# Designing a nanobody against an AP2/ERF family transcription factor

The target is an AP2/ERF family transcription factor from Enterobacterales.

Target sequence: MRNSISLIELKRLLHYDHDTGVFTRKISWKNTHPVGSIVGVVDRDGYLKAVVKGKTYLLHRLAWFYVHGSWPVGTIDHIDLDKQNNKIANLRDISFSCNLRNRKKRKNNKSGYKGVCWSNKGAGWRASICVNKKITYLGTFANKEDAALAYDRAAILLHGEYARLNFAGERGHENA

Starting nanobody, numbered sequentially along the chain: EVQLVESGGGLVQAGGSLRLSCVASGIILGSNQVAWYRQPPGNERDWVATILLRYTSYADSVKGRFTVSRDNAKNTLYLQMNSLEPEDTATYYCWDENNDIWGQGTLVTVSS

Predicted structure:
Amino acid sequence: MRNSISLIELKRLLHYDHDTGVFTRKISWKNTHPVGSIVGVVDRDGYLKAVVKGKTYLLHRLAWFYVHGSWPVGTIDHIDLDKQNNKIANLRDISFSCNLRNRKKRKNNKSGYKGVCWSNKGAGWRASICVNKKITYLGTFANKEDAALAYDRAAILLHGEYARLNFAGERGHENA
Amino acid sequence: EVQLVESGGGLVQAGGSLRLSCVASGIILGSNQVAWYRQPPGNERDWVATILLRYTSYADSVKGRFTVSRDNAKNTLYLQMNSLEPEDTATYYCWDENNDIWGQGTLVTVSS
Repeated sequence: MRNSISLIELKRLLHYDHDTGVFTRKISWKNTHPVGSIVGVVDRDGYLKAVVKGKTYLLHRLAWFYVHGSWPVGTIDHIDLDKQNNKIANLRDISFSCNLRNRKKRKNNKSGYKGVCWSNKGAGWRASICVNKKITYLGTFANKEDAALAYDRAAILLHGEYARLNFAGERGHENA
Repeated sequence: EVQLVESGGGLVQAGGSLRLSCVASGIILGSNQVAWYRQPPGNERDWVATILLRYTSYADSVKGRFTVSRDNAKNTLYLQMNSLEPEDTATYYCWDENNDIWGQGTLVTVSS
């Protein structure tokens, strides 16, 4: 398990402005980082990052955590494709967009399976399921069909016979 | 070879204005977080203003009087200082946080 800053500590150290997407310091670290100064530098890939309590964070992930109280399940996508625009309205958790139980498969669902999306950071197909309005991570798989099976097994455990599955009628394969 | 060079300092009467420049060479300021600091005589270096992308932030003592800006085509950071007060007397430095590089400073003296 990675050591991660708590929400209480994050809000004690930094202020996040929803309208600008900018973090500023609430506590001075040293002469070059006084109260009110802007947090972050642009990394070589174009993302904003900062060291907070000795650990490096991507600021779009910190913004999500700051606002929602939980870390993103998957990769945060910048809706306007500007990697430096960290307004919360411009951020979406890609894995969250894959769980659309109340809708037909969306045109932009690249996997073709419920609860299955490509994860750049995991280098594979991420399986997830929505339980009580929270996204539950089920694993990352090289094969999207294996991710779809993982979704189906979780759906069966959670919803029983009323589960809507990727592979209707498939019951004999427990470990796929 | 990597340098930040400040200019535009000098002697000015209280209530006057100056515009400071910080020209970068050997690096591209671009999207870097860059800032102005000042060191009053006999005192510690104090933060004045920061620019990151399109966002700016100012120390309370200079809000409404100072404006930081950047011209990426000229690779230059500016500080427009209006309504100068004797307490603004200091050596002004620019700083690039991404590369941790300071300029050599430019002296501003505000007389009564």

All structures and outcomes described here are computed predictions, and none comes from an experiment.

## The binder's CDR3 and CDR2 loops

What does N98D, in the binder's CDR3, do to the starting design?

N98D is expected to hurt binding and is set aside. Neither the starting design nor this variant can be placed on the target with confidence, so there are no reliable contacts to explain the difference. Aspartate keeps roughly the shape of asparagine while adding a negative charge, which may be unwelcome here.

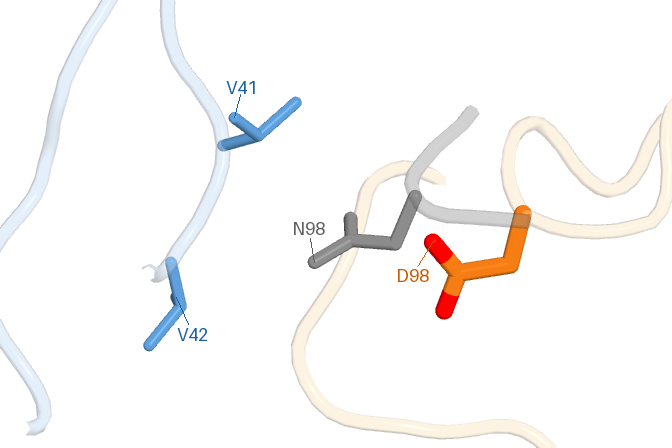
N98D is shown near target V41 and V42, with the old side chain in gray, the new one in orange and target residues in blue. Here and below, any dashes link polar atoms that lie close in one sampled model; some don't hold up in repeat predictions, and the text doesn't count them.

How does the design respond when L52A shortens a side chain in CDR2?

The L52A variant scores below the starting design. Its position on the target remains uncertain, so no particular lost contact can be blamed. Alanine removes most of leucine's nonpolar surface, and one reading is that the binder needs that surface.

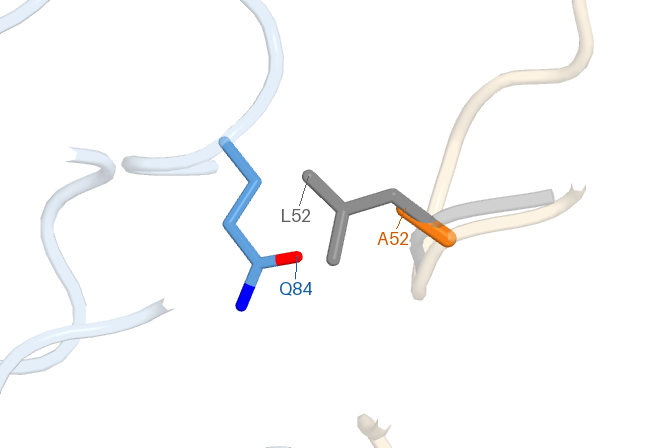
L52A is shown with target Q84, the old binder laid onto the new pose.

What if the same position takes a charge, through L52E?

L52E is also predicted to impair binding, again without a dependable placement. Glutamate has more bulk than alanine, but its carboxylate is costly to bury. Together, the variants suggest that binder position 52 prefers a side chain that is both sizeable and hydrophobic, and leucine stays.

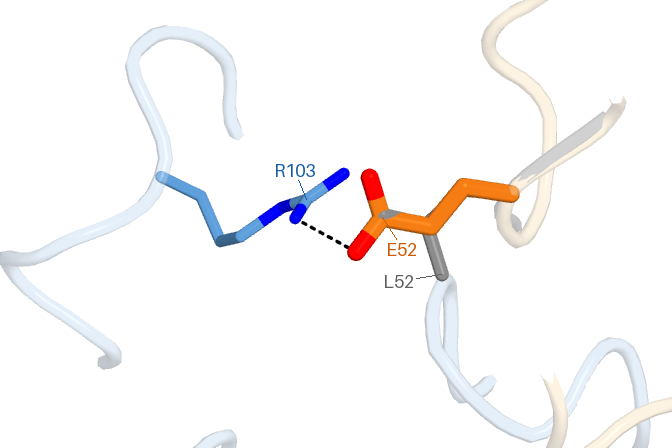
L52E is shown with target R103, the old binder laid onto the new pose.

Back in CDR3, what follows from N98R?

N98R is predicted to improve binding, and this variant becomes the best design so far. The binder now takes a defined position on the target, yet its R98 makes no lasting contact there, so direct interactions do not explain the gain. Since arginine does better than asparagine and aspartate does worse, overall charge or the shape of the loop may be involved.

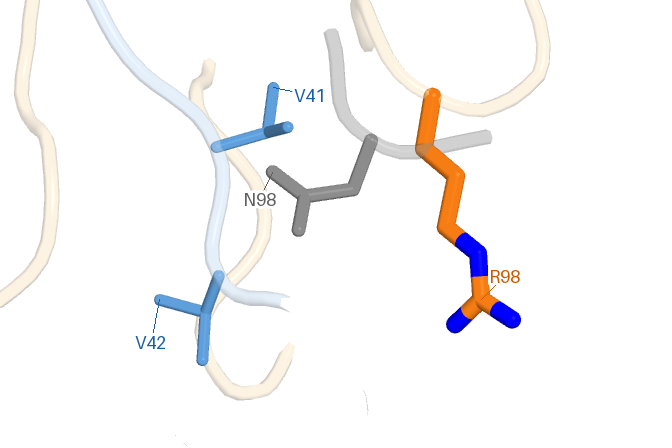
N98R is shown near target V41 and V42.

## Around target V22, T32 and H33

With R98 in place, what is the joint effect of G30K and V34L in CDR1 and Y55F in CDR2?

This variant scores above the best design so far, and all three substitutions are carried forward. Binder positions 30 and 34 have no consistent contact with the target before or after. Binder Y55 rests against target V22 and hydrogen-bonds to the backbone of target Q84, whereas F55, lacking the hydroxyl, keeps only the packing.

Elsewhere, binder L53 loses its contact with target L48, and binder E97 loses a hydrogen bond to target H33. These losses do not explain an improvement, and no single substitution can take the credit. They do suggest that the hydroxyl at position 55 is dispensable in this combination.

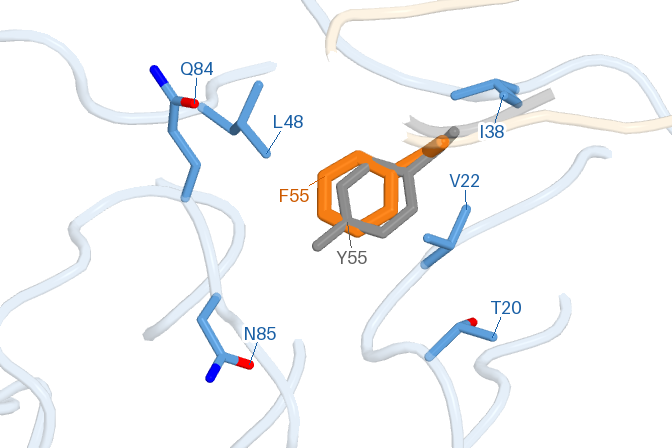
Y55F is shown among target T20, V22, I38, L48, Q84 and N85.

What happens when W95S exchanges a large CDR3 ring for a small polar group?

W95S is expected to hurt binding severely, so tryptophan is retained. Binder W95 lies against T32 and H33 in a target loop, and with serine the binder no longer has a reliable placement. The likely reason is that serine cannot cover the surface that a broad aromatic ring does.

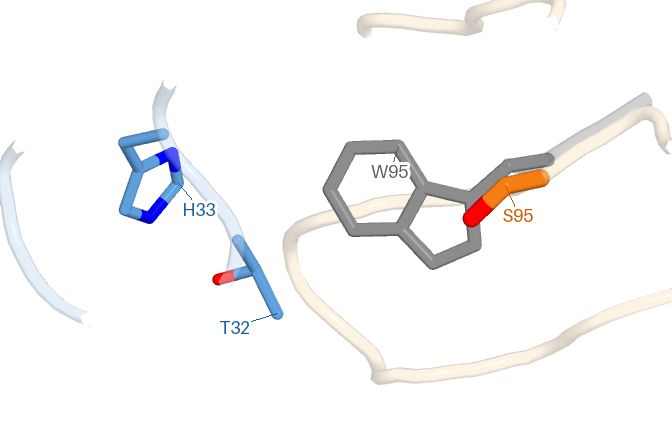
W95S is shown beside target T32 and H33.

How does the nearby charge reversal E97R fare?

The E97R variant scores far below the best design so far and is dropped. Binder E97 only grazes target H33 and V41, while R97 hydrogen-bonds to target H33 and the backbone of target T32.

However, the whole binder shifts. Its Q33 loses a hydrogen bond to the backbone of target G40 and gains packing against target I38. In the binder's framework, Y37 moves its hydrogen bond from the backbone of target T32 to that of V35, and W47 leaves target P34 for T24. The new bonds at position 97 apparently fail to pay for this rearrangement, which is why a substitution has to be judged across the entire interface.

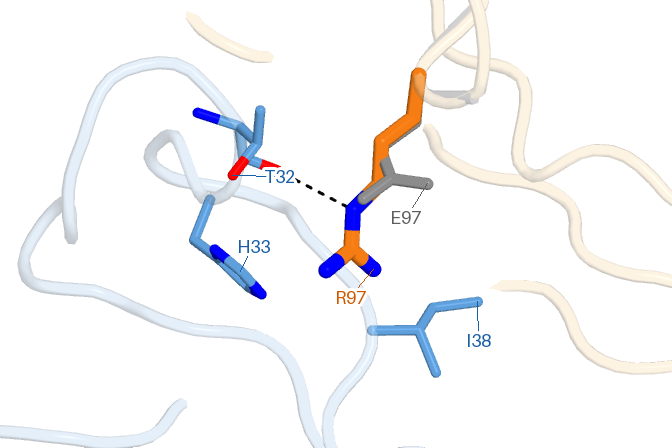
E97R is shown with target T32, H33 and I38, the old binder laid onto the new pose.

## The arginines of CDR2 and CDR3

What does R54H change in CDR2?

R54H leaves predicted binding about the same, and arginine stays. Binder R54 forms a salt bridge with target D82, whereas the shorter, mostly neutral histidine finds no regular partner. The bridge therefore seems to add little, perhaps because water solvates those charges about as well as they satisfy each other.

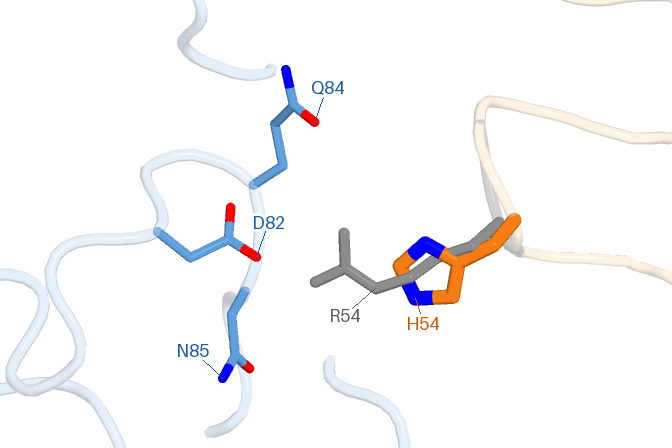
R54H is shown near target D82, Q84 and N85.

And what comes of R98G in CDR3?

R98G is predicted to impair binding greatly and is not kept. Although binder R98 has no persistent contact with the target, replacing it with glycine leaves the binder's placement uncertain. Contacts offer no explanation. Glycine removes the positive charge and loosens the backbone, so an indirect effect through charge or loop shape would fit this variant as well as the earlier ones at position 98.

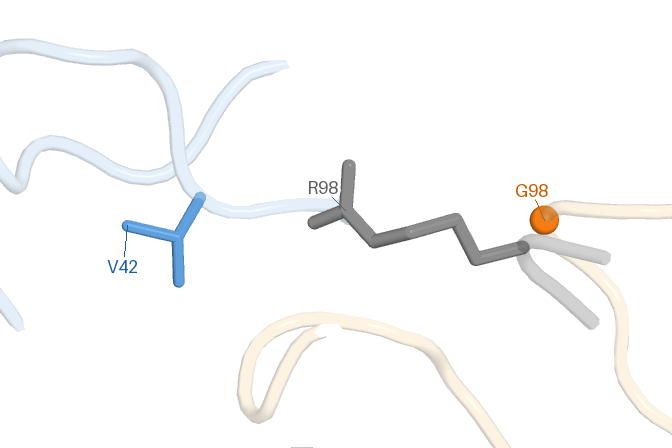
R98G is shown near target V42.

Where does R54K, which preserves the positive charge, leave the design?

The R54K variant scores about level with the best design so far, which remains unchanged. Despite its charge, lysine does not maintain the salt bridge to target D82 or settle on another target residue. Like histidine, it suggests that this bridge can be given up at little cost.

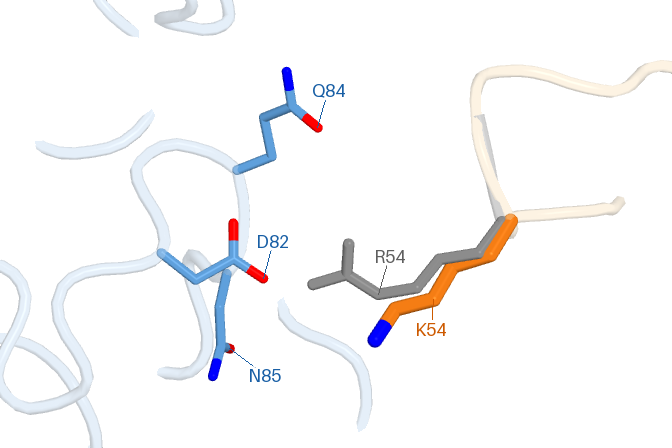
R54K is shown near target D82, Q84 and N85.

## CDR1 and the target stretch from I38 to V42

What is the effect of Q33N, which shortens a CDR1 amide by one carbon?

Q33N is expected to help binding and is carried forward. Binder N33 hydrogen-bonds to the backbone of target I38 and G40, just as Q33 does, and binder E97 regains its hydrogen bond to target H33. An amide suits exposed loop backbone because it can both donate and accept hydrogen bonds. The shorter one may do so with less loss of flexibility, or may let CDR3 sit more favorably.

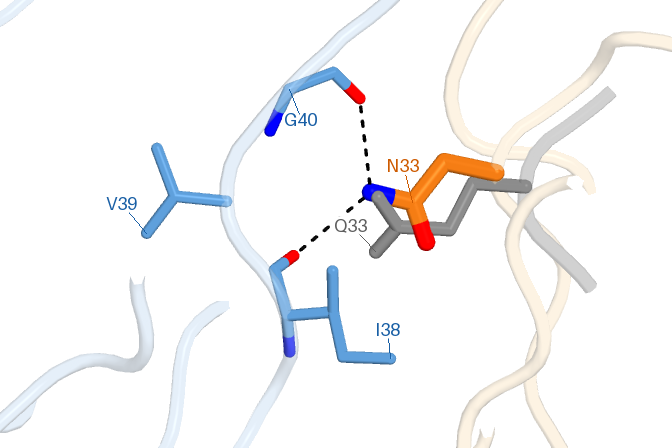
Q33N is shown beside target I38, V39 and G40.

What does S31W do in the same loop?

S31W makes no clear difference to predicted binding, so the best design so far keeps serine. Binder S31 sits against target V42, while W31 only brushes target V42 and Q84. The extra bulk seems to bring no close fit in this variant.

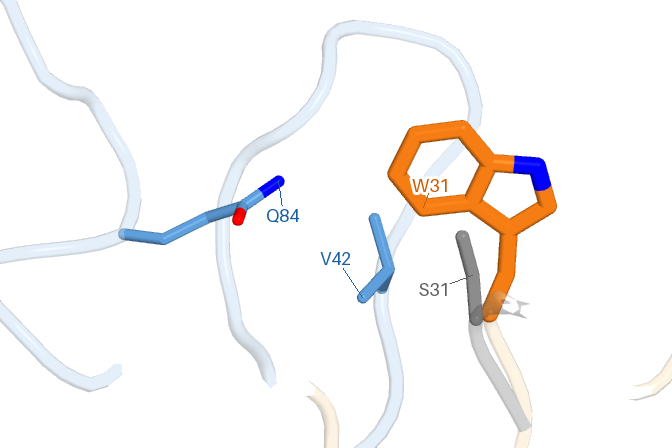
S31W is shown near target V42 and Q84.

How do S31D, L53M and E97I, one in each CDR, perform together?

The combination scores far below the best design so far and is discarded. Before the change, binder S31 touches target V42, binder L53 nestles against target V42, L48 and Q84, and binder E97 both packs against and hydrogen-bonds to target H33. Afterward, no trustworthy arrangement of the complex emerges.

Each substitution has a plausible cost. Aspartate brings a charge toward a nonpolar valine, methionine replaces a branched side chain with a more flexible one, and isoleucine's side chain cannot hydrogen-bond to histidine. Because they arrive together, the responsibility cannot be divided.

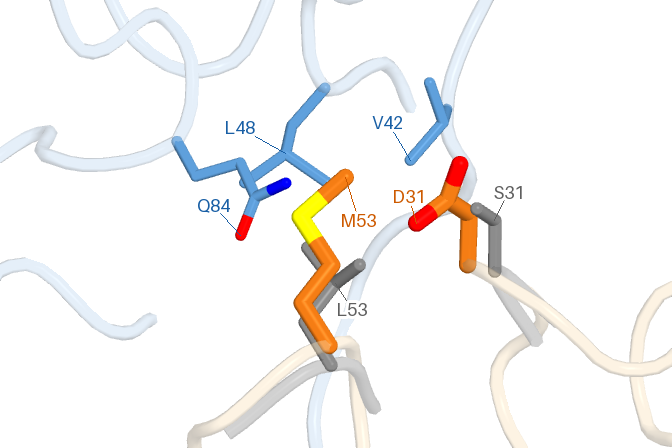
L53M and S31D are shown with target V42, L48 and Q84.

## CDR2 beside target V22 and I38

What happens when F55L swaps an aromatic side chain for an aliphatic one?

F55L is predicted to impair binding sharply, and phenylalanine stays. Binder F55 presses against target V22, but the leucine variant cannot be positioned reliably. Tyrosine and phenylalanine both support this contact, so the site probably needs the reach or flat face of a ring as well as hydrophobicity.

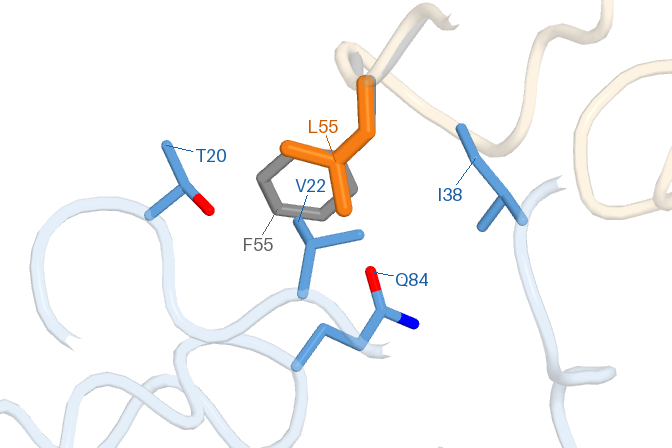
F55L is shown among target T20, V22, I38 and Q84.

One residue along, how does T56P turn out?

T56P is expected to hurt binding badly and is rejected. Binder T56 makes only glancing contact with target I38, yet the proline variant loses its defined placement. So light a contact hardly accounts for the result. Proline restricts the backbone and removes its amide hydrogen, which may distort the segment that presents binder F55 and S57 to the target.

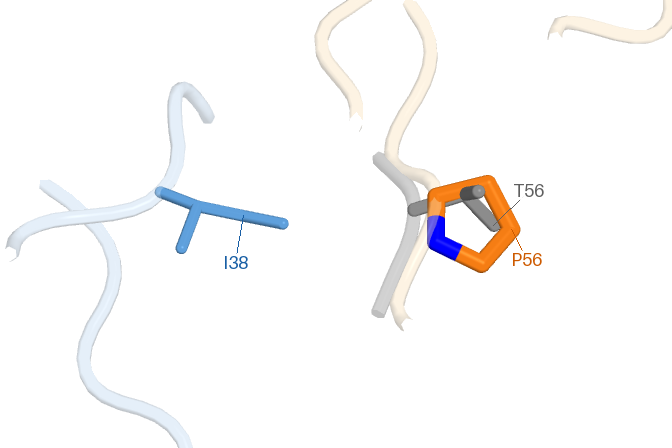
T56P is shown with target I38, the variant laid onto the earlier design's pose.

What results from combining S31W in CDR1, S57T in CDR2 and W95Y in CDR3?

Together they are predicted to improve binding, and all three are kept. Binder W31 packs against target V42, as serine does. Binder T57 preserves serine's hydrogen bond to the backbone of target G36 and its contact with target I38. Binder Y95 takes over tryptophan's contact with target T32, while binder Y37 stops packing against that residue.

Such similar contacts do not reveal the source of the gain. Threonine's added methyl may suit target I38, and tyrosine retains the aromatic surface that serine lacks at position 95. Since S31W alone is neutral, the benefit presumably involves the other substitutions or their combination with it.

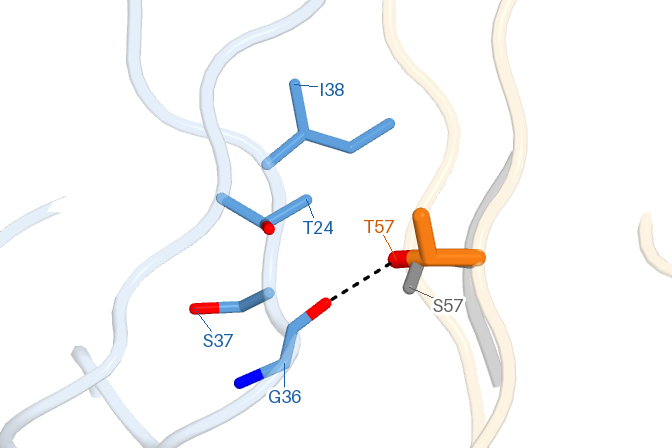
S57T is shown beside target T24, G36, S37 and I38.

## The interface as a whole

This last variant is the best overall. It carries G30K, S31W, Q33N, V34L, Y55F, S57T, W95Y and N98R, scores far above the starting design, and has a confidently predicted interface.

Final nanobody: EVQLVESGGGLVQAGGSLRLSCVASGIILKWNNLAWYRQPPGNERDWVATILLRFTTYADSVKGRFTVSRDNAKNTLYLQMNSLEPEDTATYYCYDERNDIWGQGTLVTVSS

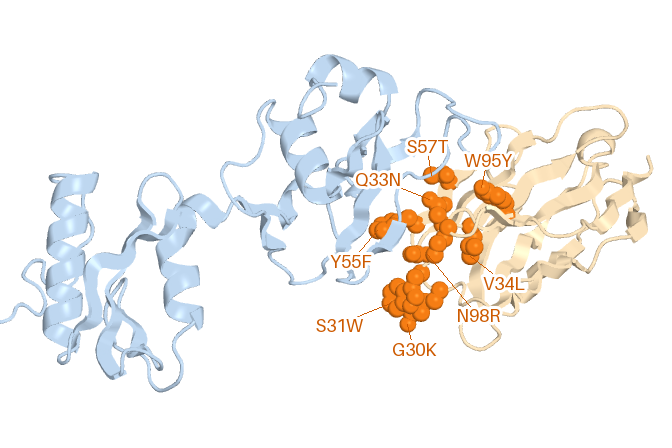
The final complex is shown with the target in pale blue, the binder in pale orange and the side chains that differ from the start as orange spheres.

The predictions favor a hydrophobic CDR2 over the target's nonpolar residues. Binder L52 covers target I38, G40 and L48, binder L53 meets target V42, L48 and Q84, and an aromatic ring at binder position 55 rests on target V22. Alongside them, short polar side chains suit the target's exposed backbone: binder N33 bonds to target I38 and G40, and binder T57 to target G36. Binder T50 and T57 also pack against target I38.

The target loop from N31 to S37 is met largely by aromatic residues, namely binder Y95 and the framework's Y37, W47 and W102. Glutamate is favored at binder position 97, where it finishes with a hydrogen bond to target H33 and a salt bridge to target R25. Arginine is favored at binder position 98, apparently for indirect reasons. There is more latitude at binder position 54, which accepts histidine or lysine, and at 31, which accepts serine or tryptophan.

The predictions disfavor alanine or glutamate at binder position 52, leucine at 55, proline at 56, serine at 95, arginine at 97, aspartate or glycine at 98, and the combination of S31D, L53M and E97I.